# Designing a minibinder against a DUF523 domain-containing protein

The target is a DUF523 domain-containing protein.

Target sequence: MKKILVSSCLLGAPVRYDGKGQELAHPQITTWQLQGRIMPLCPEVAGGLPIPRAPAEIRHGKVITNDDEDVTAAFRLGAKKALQLCMSHNIRFALLKESSPSCGRNTIYDGSHQGIKVAGMGLTAALLEQNGIKVFSEIQMPALLKALAAC

Starting binder sequence: QDYFEREYEEYMRKMLRLVLRDIEKKNGKPILDRSAYSRREVLRLMREFFRENDVDDETADLFTRLFREEYQ

Co-folded model of the target and the binder:
Amino acid sequence: MKKILVSSCLLGAPVRYDGKGQELAHPQITTWQLQGRIMPLCPEVAGGLPIPRAPAEIRHGKVITNDDEDVTAAFRLGAKKALQLCMSHNIRFALLKESSPSCGRNTIYDGSHQGIKVAGMGLTAALLEQNGIKVFSEIQMPALLKALAAC
Amino acid sequence: QDYFEREYEEYMRKMLRLVLRDIEKKNGKPILDRSAYSRREVLRLMREFFRENDVDDETADLFTRLFREEYQ
């Protein structure tokens, strides 16, 4: 049974910038957990960022915190580690947290730190997609399930 | 990747607890009570669980190893 990369915060892990999780209450997640199909990862933590940390948004191809620190290198390292994990475990599907500067699949914040969302992908989501890994967010569960069934 | 190995095992220990809780629910008894259930009997129930839930051999071996380490 092929494993699925899942953002750790969607599994309830307290890895978000504010130290909270965002557990996704979906029966399919429970099934995958019982089957051992989930490969959990927080790319921001994997890239060396602490918990808690300043919130960050993508601005002009960089990742900038709300106090103007450039954390792009950490985000890129986390994205690379996510890709390496997928390649080493033959993982072809990922379920990532929407609107994260690392994991957002369809939306990201616009870099103003004012809660404004725009179309775009986070650094990890983009790298995985560029390398043939299909990325879905928690708002796309039916599409993810359909894609998994077609394998 | 020692970071991912450590974090993955910690996650899988949490999943083992979910597995054991599901087994307890189906049996209606606390299977982790060593006075009531032997480790051999619990491992048998775990193998049945793995079969019923399509748990692959690699994952089943990991759950079994973690059970032996944690529930001695």

All structures and outcomes here are computed predictions, not assay measurements.

## Trial 1

Q: The parent sequence, meaning the best design so far, is initially the starting binder. In its first helix, Y3 rests on target A46, Y8 hydrogen-bonds to target K3 and lies against M39 and P40, and L18 meets target Q33. Do Y3F, Y8F and L18M together sacrifice predicted binding strength?

A: Yes, a great deal of it, and the parent stays. The variant has no reliable placement on the target. Phenylalanine lacks the hydroxyl that Y8 offers to target K3, which may matter, but the three substitutions cannot be judged separately.

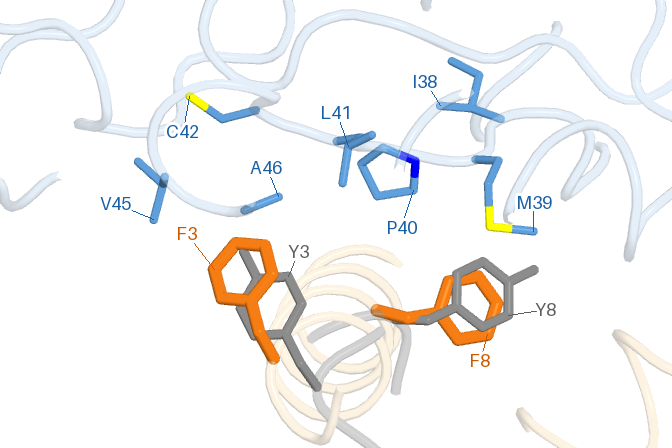
Y8F and Y3F near target M39, P40 and A46, with old side chains gray, new ones orange and target residues blue. The close-ups each come from a single predicted structure, whose polar contacts are dashed; the text follows the consensus of the predictions, so the two can differ.

## Trial 2

Q: Binder F4 sits against target L41, K81 and L85, Y8 bonds to target K3, and F63 in the third helix grazes target L34. Does the F4A, Y8R, F63L variant represent a predicted improvement in binding?

A: No, a large regression, with no dependable pose. Arginine at position 8 could bring a positive charge near the target's K3, but that is only one possible cause when three aromatic rings disappear at once.

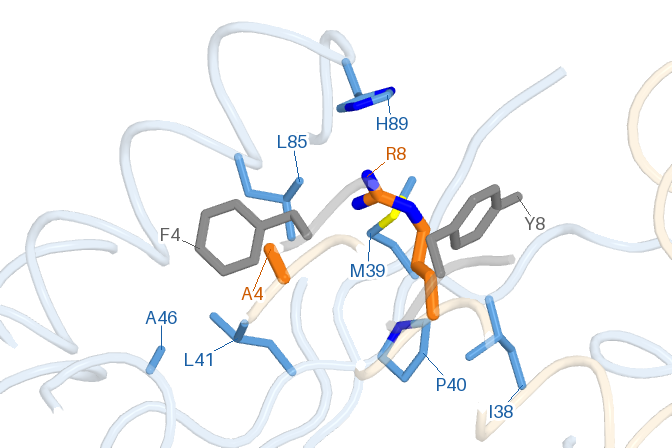
Y8R and F4A beside target M39, P40, L41 and L85.

## Trial 3

Q: Binder M15, in the first helix, leans on target Q33. Should M15S be considered a predicted downgrade from the parent sequence?

A: No, it is essentially a lateral move and is not kept. Serine still touches target Q33 and adds a hydrogen bond to it. Binder Y11 also reaches Q33, and binder K14 bonds to the backbone of target L11, while binder N53 loses its backbone bond to target Q35. These gains and losses may roughly cancel.

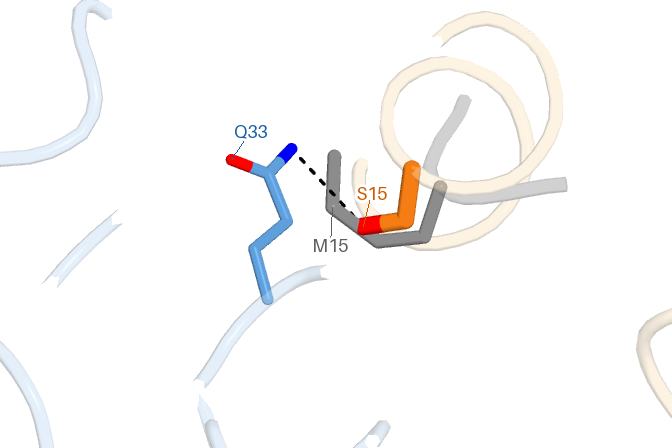
M15S next to target Q33.

## Trial 4

Q: Binder D56, in the loop before the third helix, only brushes target M1. Does D56S sacrifice predicted binding strength?

A: Yes, heavily. The complex becomes uncertain, and the parent stays. So faint a contact does not explain the result, though aspartate's negative charge might help near the target's N-terminus and K3.

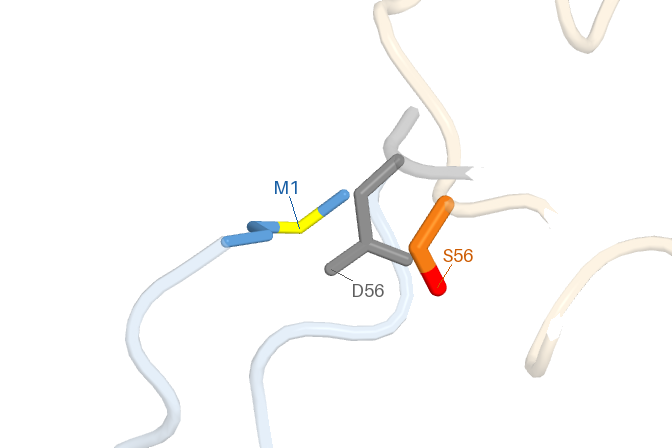
D56S near target M1.

## Trial 5

Q: Binder V19, in the first helix, nestles against target L34. Does V19L improve predicted binding?

A: No, it is a regression, and valine stays. Despite being larger, leucine makes only glancing contact with target L34, and binder L18 comes away from target Q33. The shorter, beta-branched valine seems to fit this parent better.

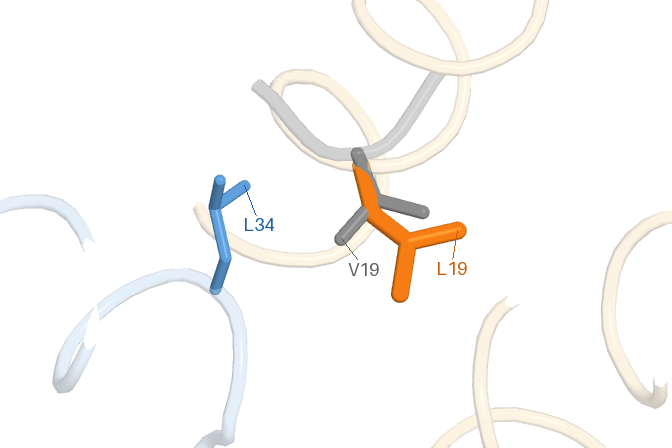
V19L beside target L34.

## Trial 6

Q: Binder D54 lies in the same loop as D56 and likewise skims target M1. Is D54N a predicted downgrade?

A: Yes, a downgrade, so it is dropped. No trustworthy pose emerges. Asparagine keeps roughly the shape of aspartate without its charge, but the slight original contact offers little explanation.

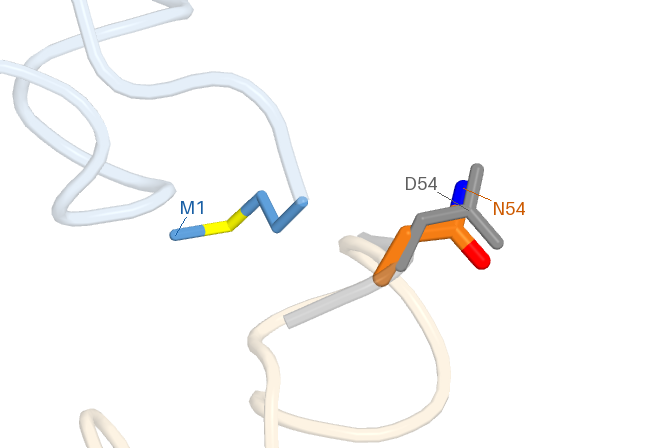
D54N near target M1.

## Trial 7

Q: Binder Y11, in the first helix, covers target L11, I38 and P40. Binder M12 just reaches target G36, and F63 just reaches target L34. Do Y11H, M12F and F63Y together cost predicted binding strength?

A: Yes, the loss is large, and the parent stands. The variant cannot be placed with confidence. A rigid ring at position 12 could crowd the target's G36 loop, although none of these substitutions is isolated here.

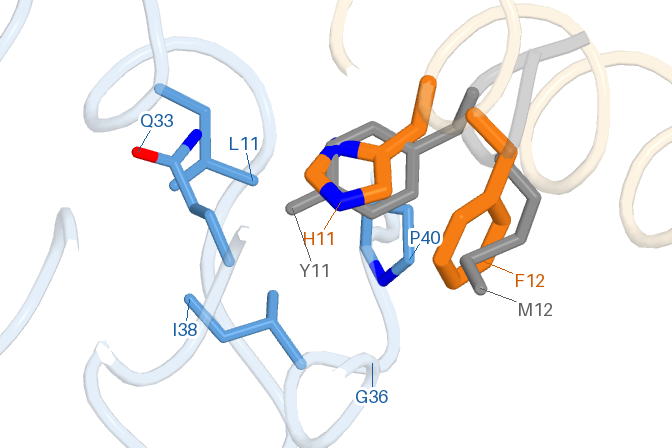
Y11H and M12F with target L11, G36, I38 and P40.

## Trial 8

Q: Binder Q1, at the start of the chain, grazes target Q84. F4 contacts target L41, K81 and L85, and Y8 engages target K3, M39 and P40. Is the Q1E, F4L, Y8F variant a predicted improvement?

A: No, a severe regression, again without a reliable pose. Every variant so far that replaces binder Y8 fares badly. That suggests its ring and hydroxyl both matter, but each of those variants carries other substitutions too.

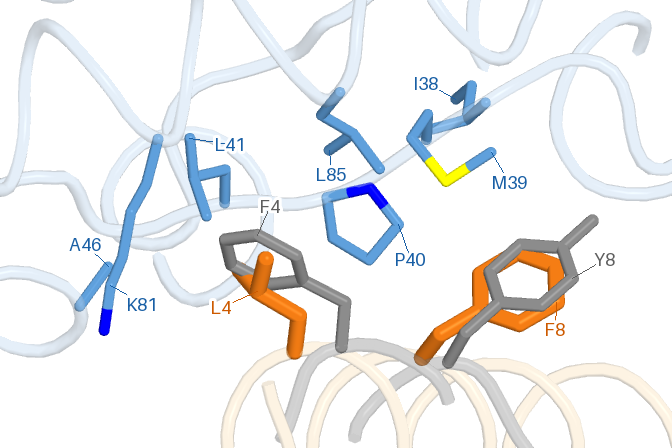
Y8F and F4L near target M39, P40, L41 and L85.

## Trial 9

Q: Binder Y11 lays its ring across target L11, I38 and P40. Should Y11E count as a predicted downgrade?

A: Yes, a large one, and tyrosine stays. The binder no longer settles into a dependable position. Glutamate probably suits this nonpolar patch poorly, since it covers less surface and its charge is costly to remove from water.

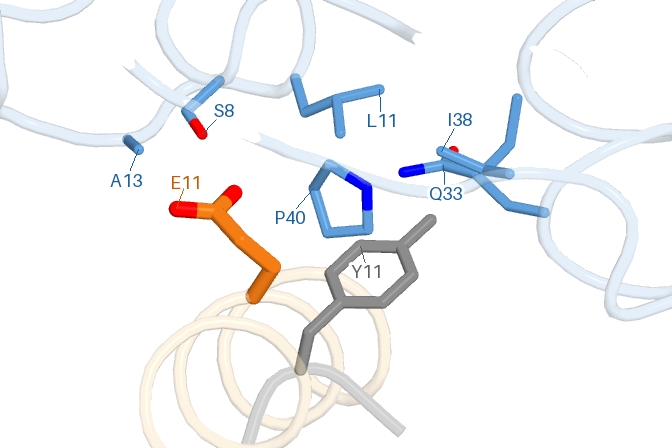
Y11E facing target L11, I38 and P40.

## Trial 10

Q: Binder M15 touches target Q33, and D54 skims target M1. T59, in the third helix, hydrogen-bonds to target K3 and rests on G36. Do M15S, D54N and T59S together sacrifice predicted strength?

A: No, predicted strength improves, and this variant becomes the parent sequence. S15 hydrogen-bonds to target Q33, and N54 lightly touches target M1 and Q35. S59 keeps the bond to target K3 and adds one to the backbone of G36. Elsewhere, binder Y11 now touches and bonds to target Q33, binder Y3 reaches target V45, and binder Y8 leaves target P40.

The added hydrogen bonds may account for the gain. However, M15S alone is neutral, D54N alone is unfavorable and T59S has not been tried alone, so the credit belongs to the combination.

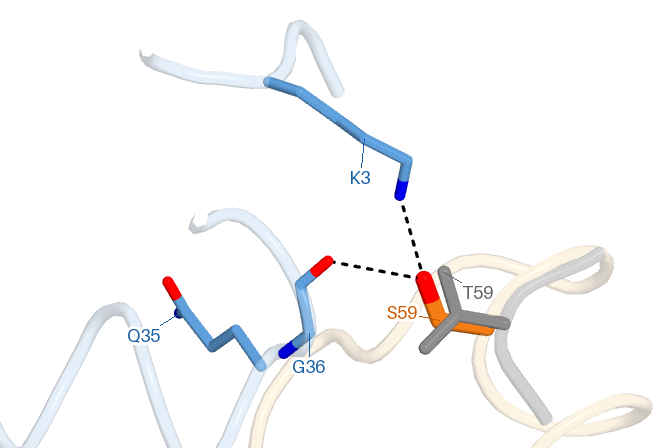
T59S with target K3, Q35 and G36.

## Trial 11

Q: In the new parent, binder F4 lies against target M39, L85 and H89. Does F4A improve predicted binding?

A: Yes, an improvement, and it is carried forward. Alanine retains only the contact with target L85, but the rest of the binder gains. D56 forms a salt bridge with target K3, E58 hydrogen-bonds to target H89, and S59 sits against target G36.

Removing the ring may let the binder seat more comfortably. The same substitution appears in trial 2, whose poor result may therefore reflect its companions or the earlier parent.

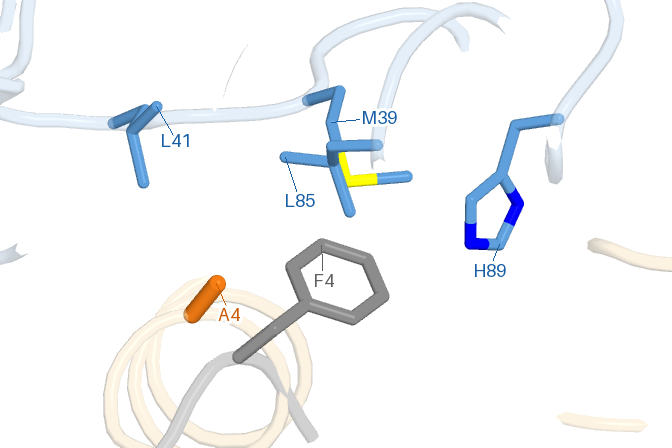
F4A near target M39, L85 and H89.

## Trial 12

Q: Binder V19 still rests on target L34. On this parent, is V19L a predicted downgrade?

A: No, it is essentially a lateral move, and valine stays. Leucine again only grazes target L34, and the links from binder D56 to target K3 and from binder E58 to target H89 disappear. The penalty seen in trial 5 seems to depend on the surrounding sequence, but leucine helps in neither setting.

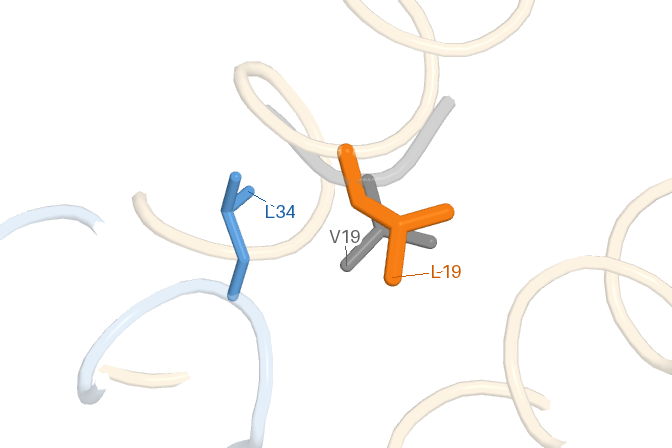
V19L next to target L34.

## Trial 13

Q: Binder K14, in the first helix, makes marginal contact with target Q33. Does K14Y sacrifice predicted binding strength?

A: No, predicted strength is preserved, and the parent is retained. Tyrosine lies more fully against target Q33, and binder D56 moves onto target M1, while the D56 salt bridge and E58 hydrogen bond are lost. Extra contact with a polar glutamine may be worth little, or may simply offset those losses.

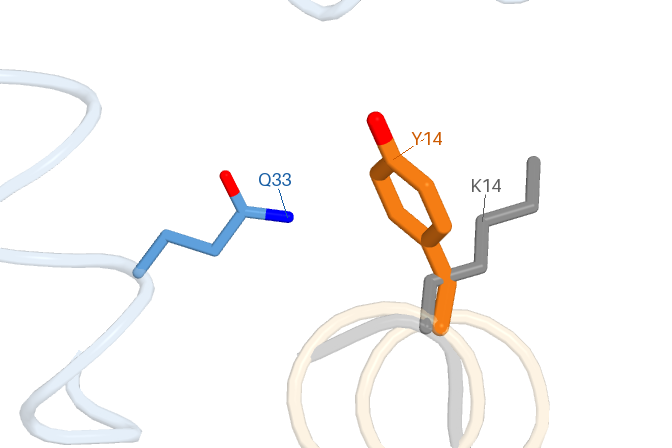
K14Y beside target Q33.

## Trial 14

Q: Binder Y11 now contacts target L11, Q33, I38 and P40, and hydrogen-bonds to Q33. Does Y11H represent a predicted improvement?

A: No, predicted binding is neither better nor worse, and tyrosine stays. Histidine touches the same residues, although binder positions 11 and 15 both lose their hydrogen bonds to target Q33. The D56 and E58 links also go.

Set beside Y11E, this suggests that a flat, largely uncharged ring matters more here than the hydroxyl. It also means that Y11H need not be the cause of the result in trial 7.

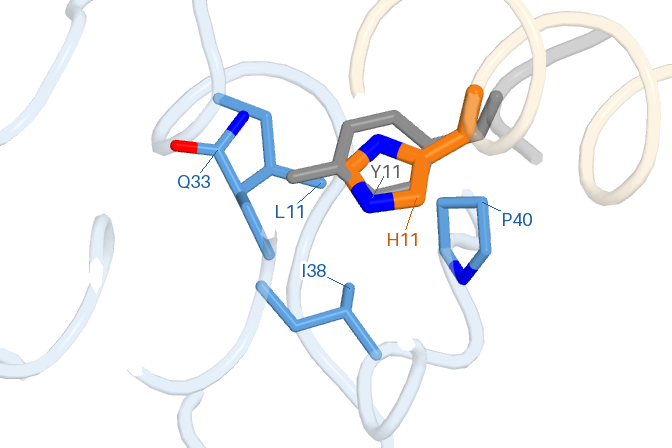
Y11H against target L11, Q33, I38 and P40.

## Trial 15

Q: Binder S59 rests on target G36 and hydrogen-bonds to both its backbone and target K3. Is S59T, which restores the starting residue, a predicted downgrade?

A: No, it comes out about level, and serine stays. Threonine keeps the bond to target K3 and the contact with G36, but gives up the backbone bond. The D56 and E58 links are lost as well. Either small hydroxyl side chain appears adequate, so the backbone bond alone is unlikely to explain trial 10.

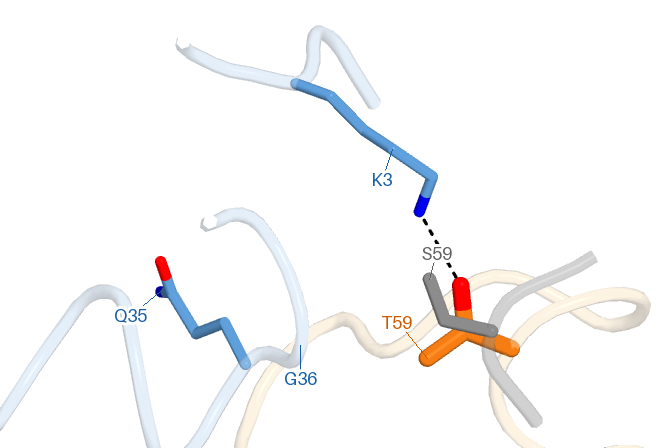
S59T with target K3, Q35 and G36.

## Trial 16

Q: Binder D22, in the first helix, has no consistent contact with the target. Does D22E sacrifice predicted binding strength?

A: No, predicted strength improves, and the substitution is kept. Glutamate reaches target L34, and binder L18 now touches that leucine too. The extra methylene probably supplies both reach and nonpolar surface, and glutamate also favors helices more than aspartate does. The D56 and E58 links vanish even as the design improves, so they seem dispensable.

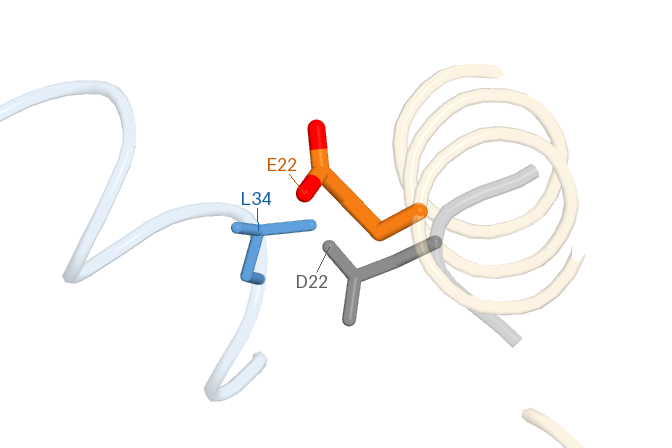
D22E beside target L34.

## The final design

The best design overall carries F4A, M15S, D22E, D54N and T59S. It is predicted to bind far better than the starting binder, and its interface is modelled with confidence.

Final sequence: QDYAEREYEEYMRKSLRLVLREIEKKNGKPILDRSAYSRREVLRLMREFFRENNVDDESADLFTRLFREEYQ

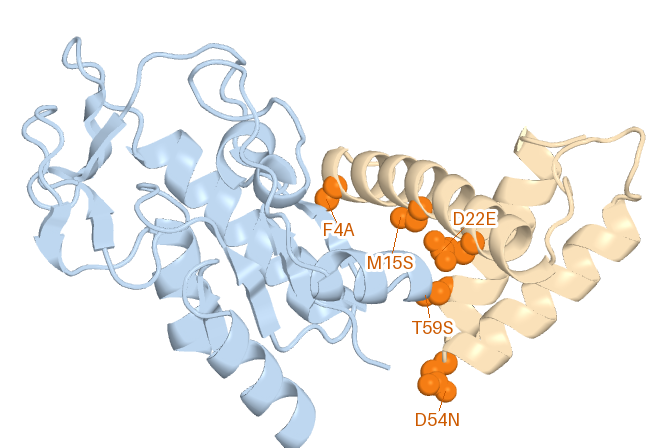
The whole final complex, with the target pale blue, the binder pale orange and the side chains that differ from the start as orange spheres.

## What this target wants from a binder

The predictions favor a long first helix with aromatic rings at binder positions 8 and 11. Y8 lies on target M39 and P40 and bonds to K3, and it is worth keeping, although it is never changed alone. Position 11 covers target L11, Q33, I38 and P40, and accepts tyrosine or histidine.

Near the start of that helix, binder Y3 rests on target V45 and A46, and a small alanine is favored over phenylalanine at position 4, facing target L85. Binder E5 and E7 hydrogen-bond to target H89 and S8 respectively, though neither is tested.

Further along, target Q33 accepts serine or methionine at binder position 15. Target L34 is met by binder L18, V19, F49 and E22, with glutamate favored over aspartate for its apparent reach. Binder N53 and V55 engage target Q35, and M12 and F63 rest on target G36. Position 59 works with serine or threonine, whose hydroxyl bonds to target K3.

The predictions argue against glutamate at binder position 11 and against serine in place of D56, and D54N is favorable only as part of a combination. Larger side chains at positions 14 and 19 bring no predicted gain.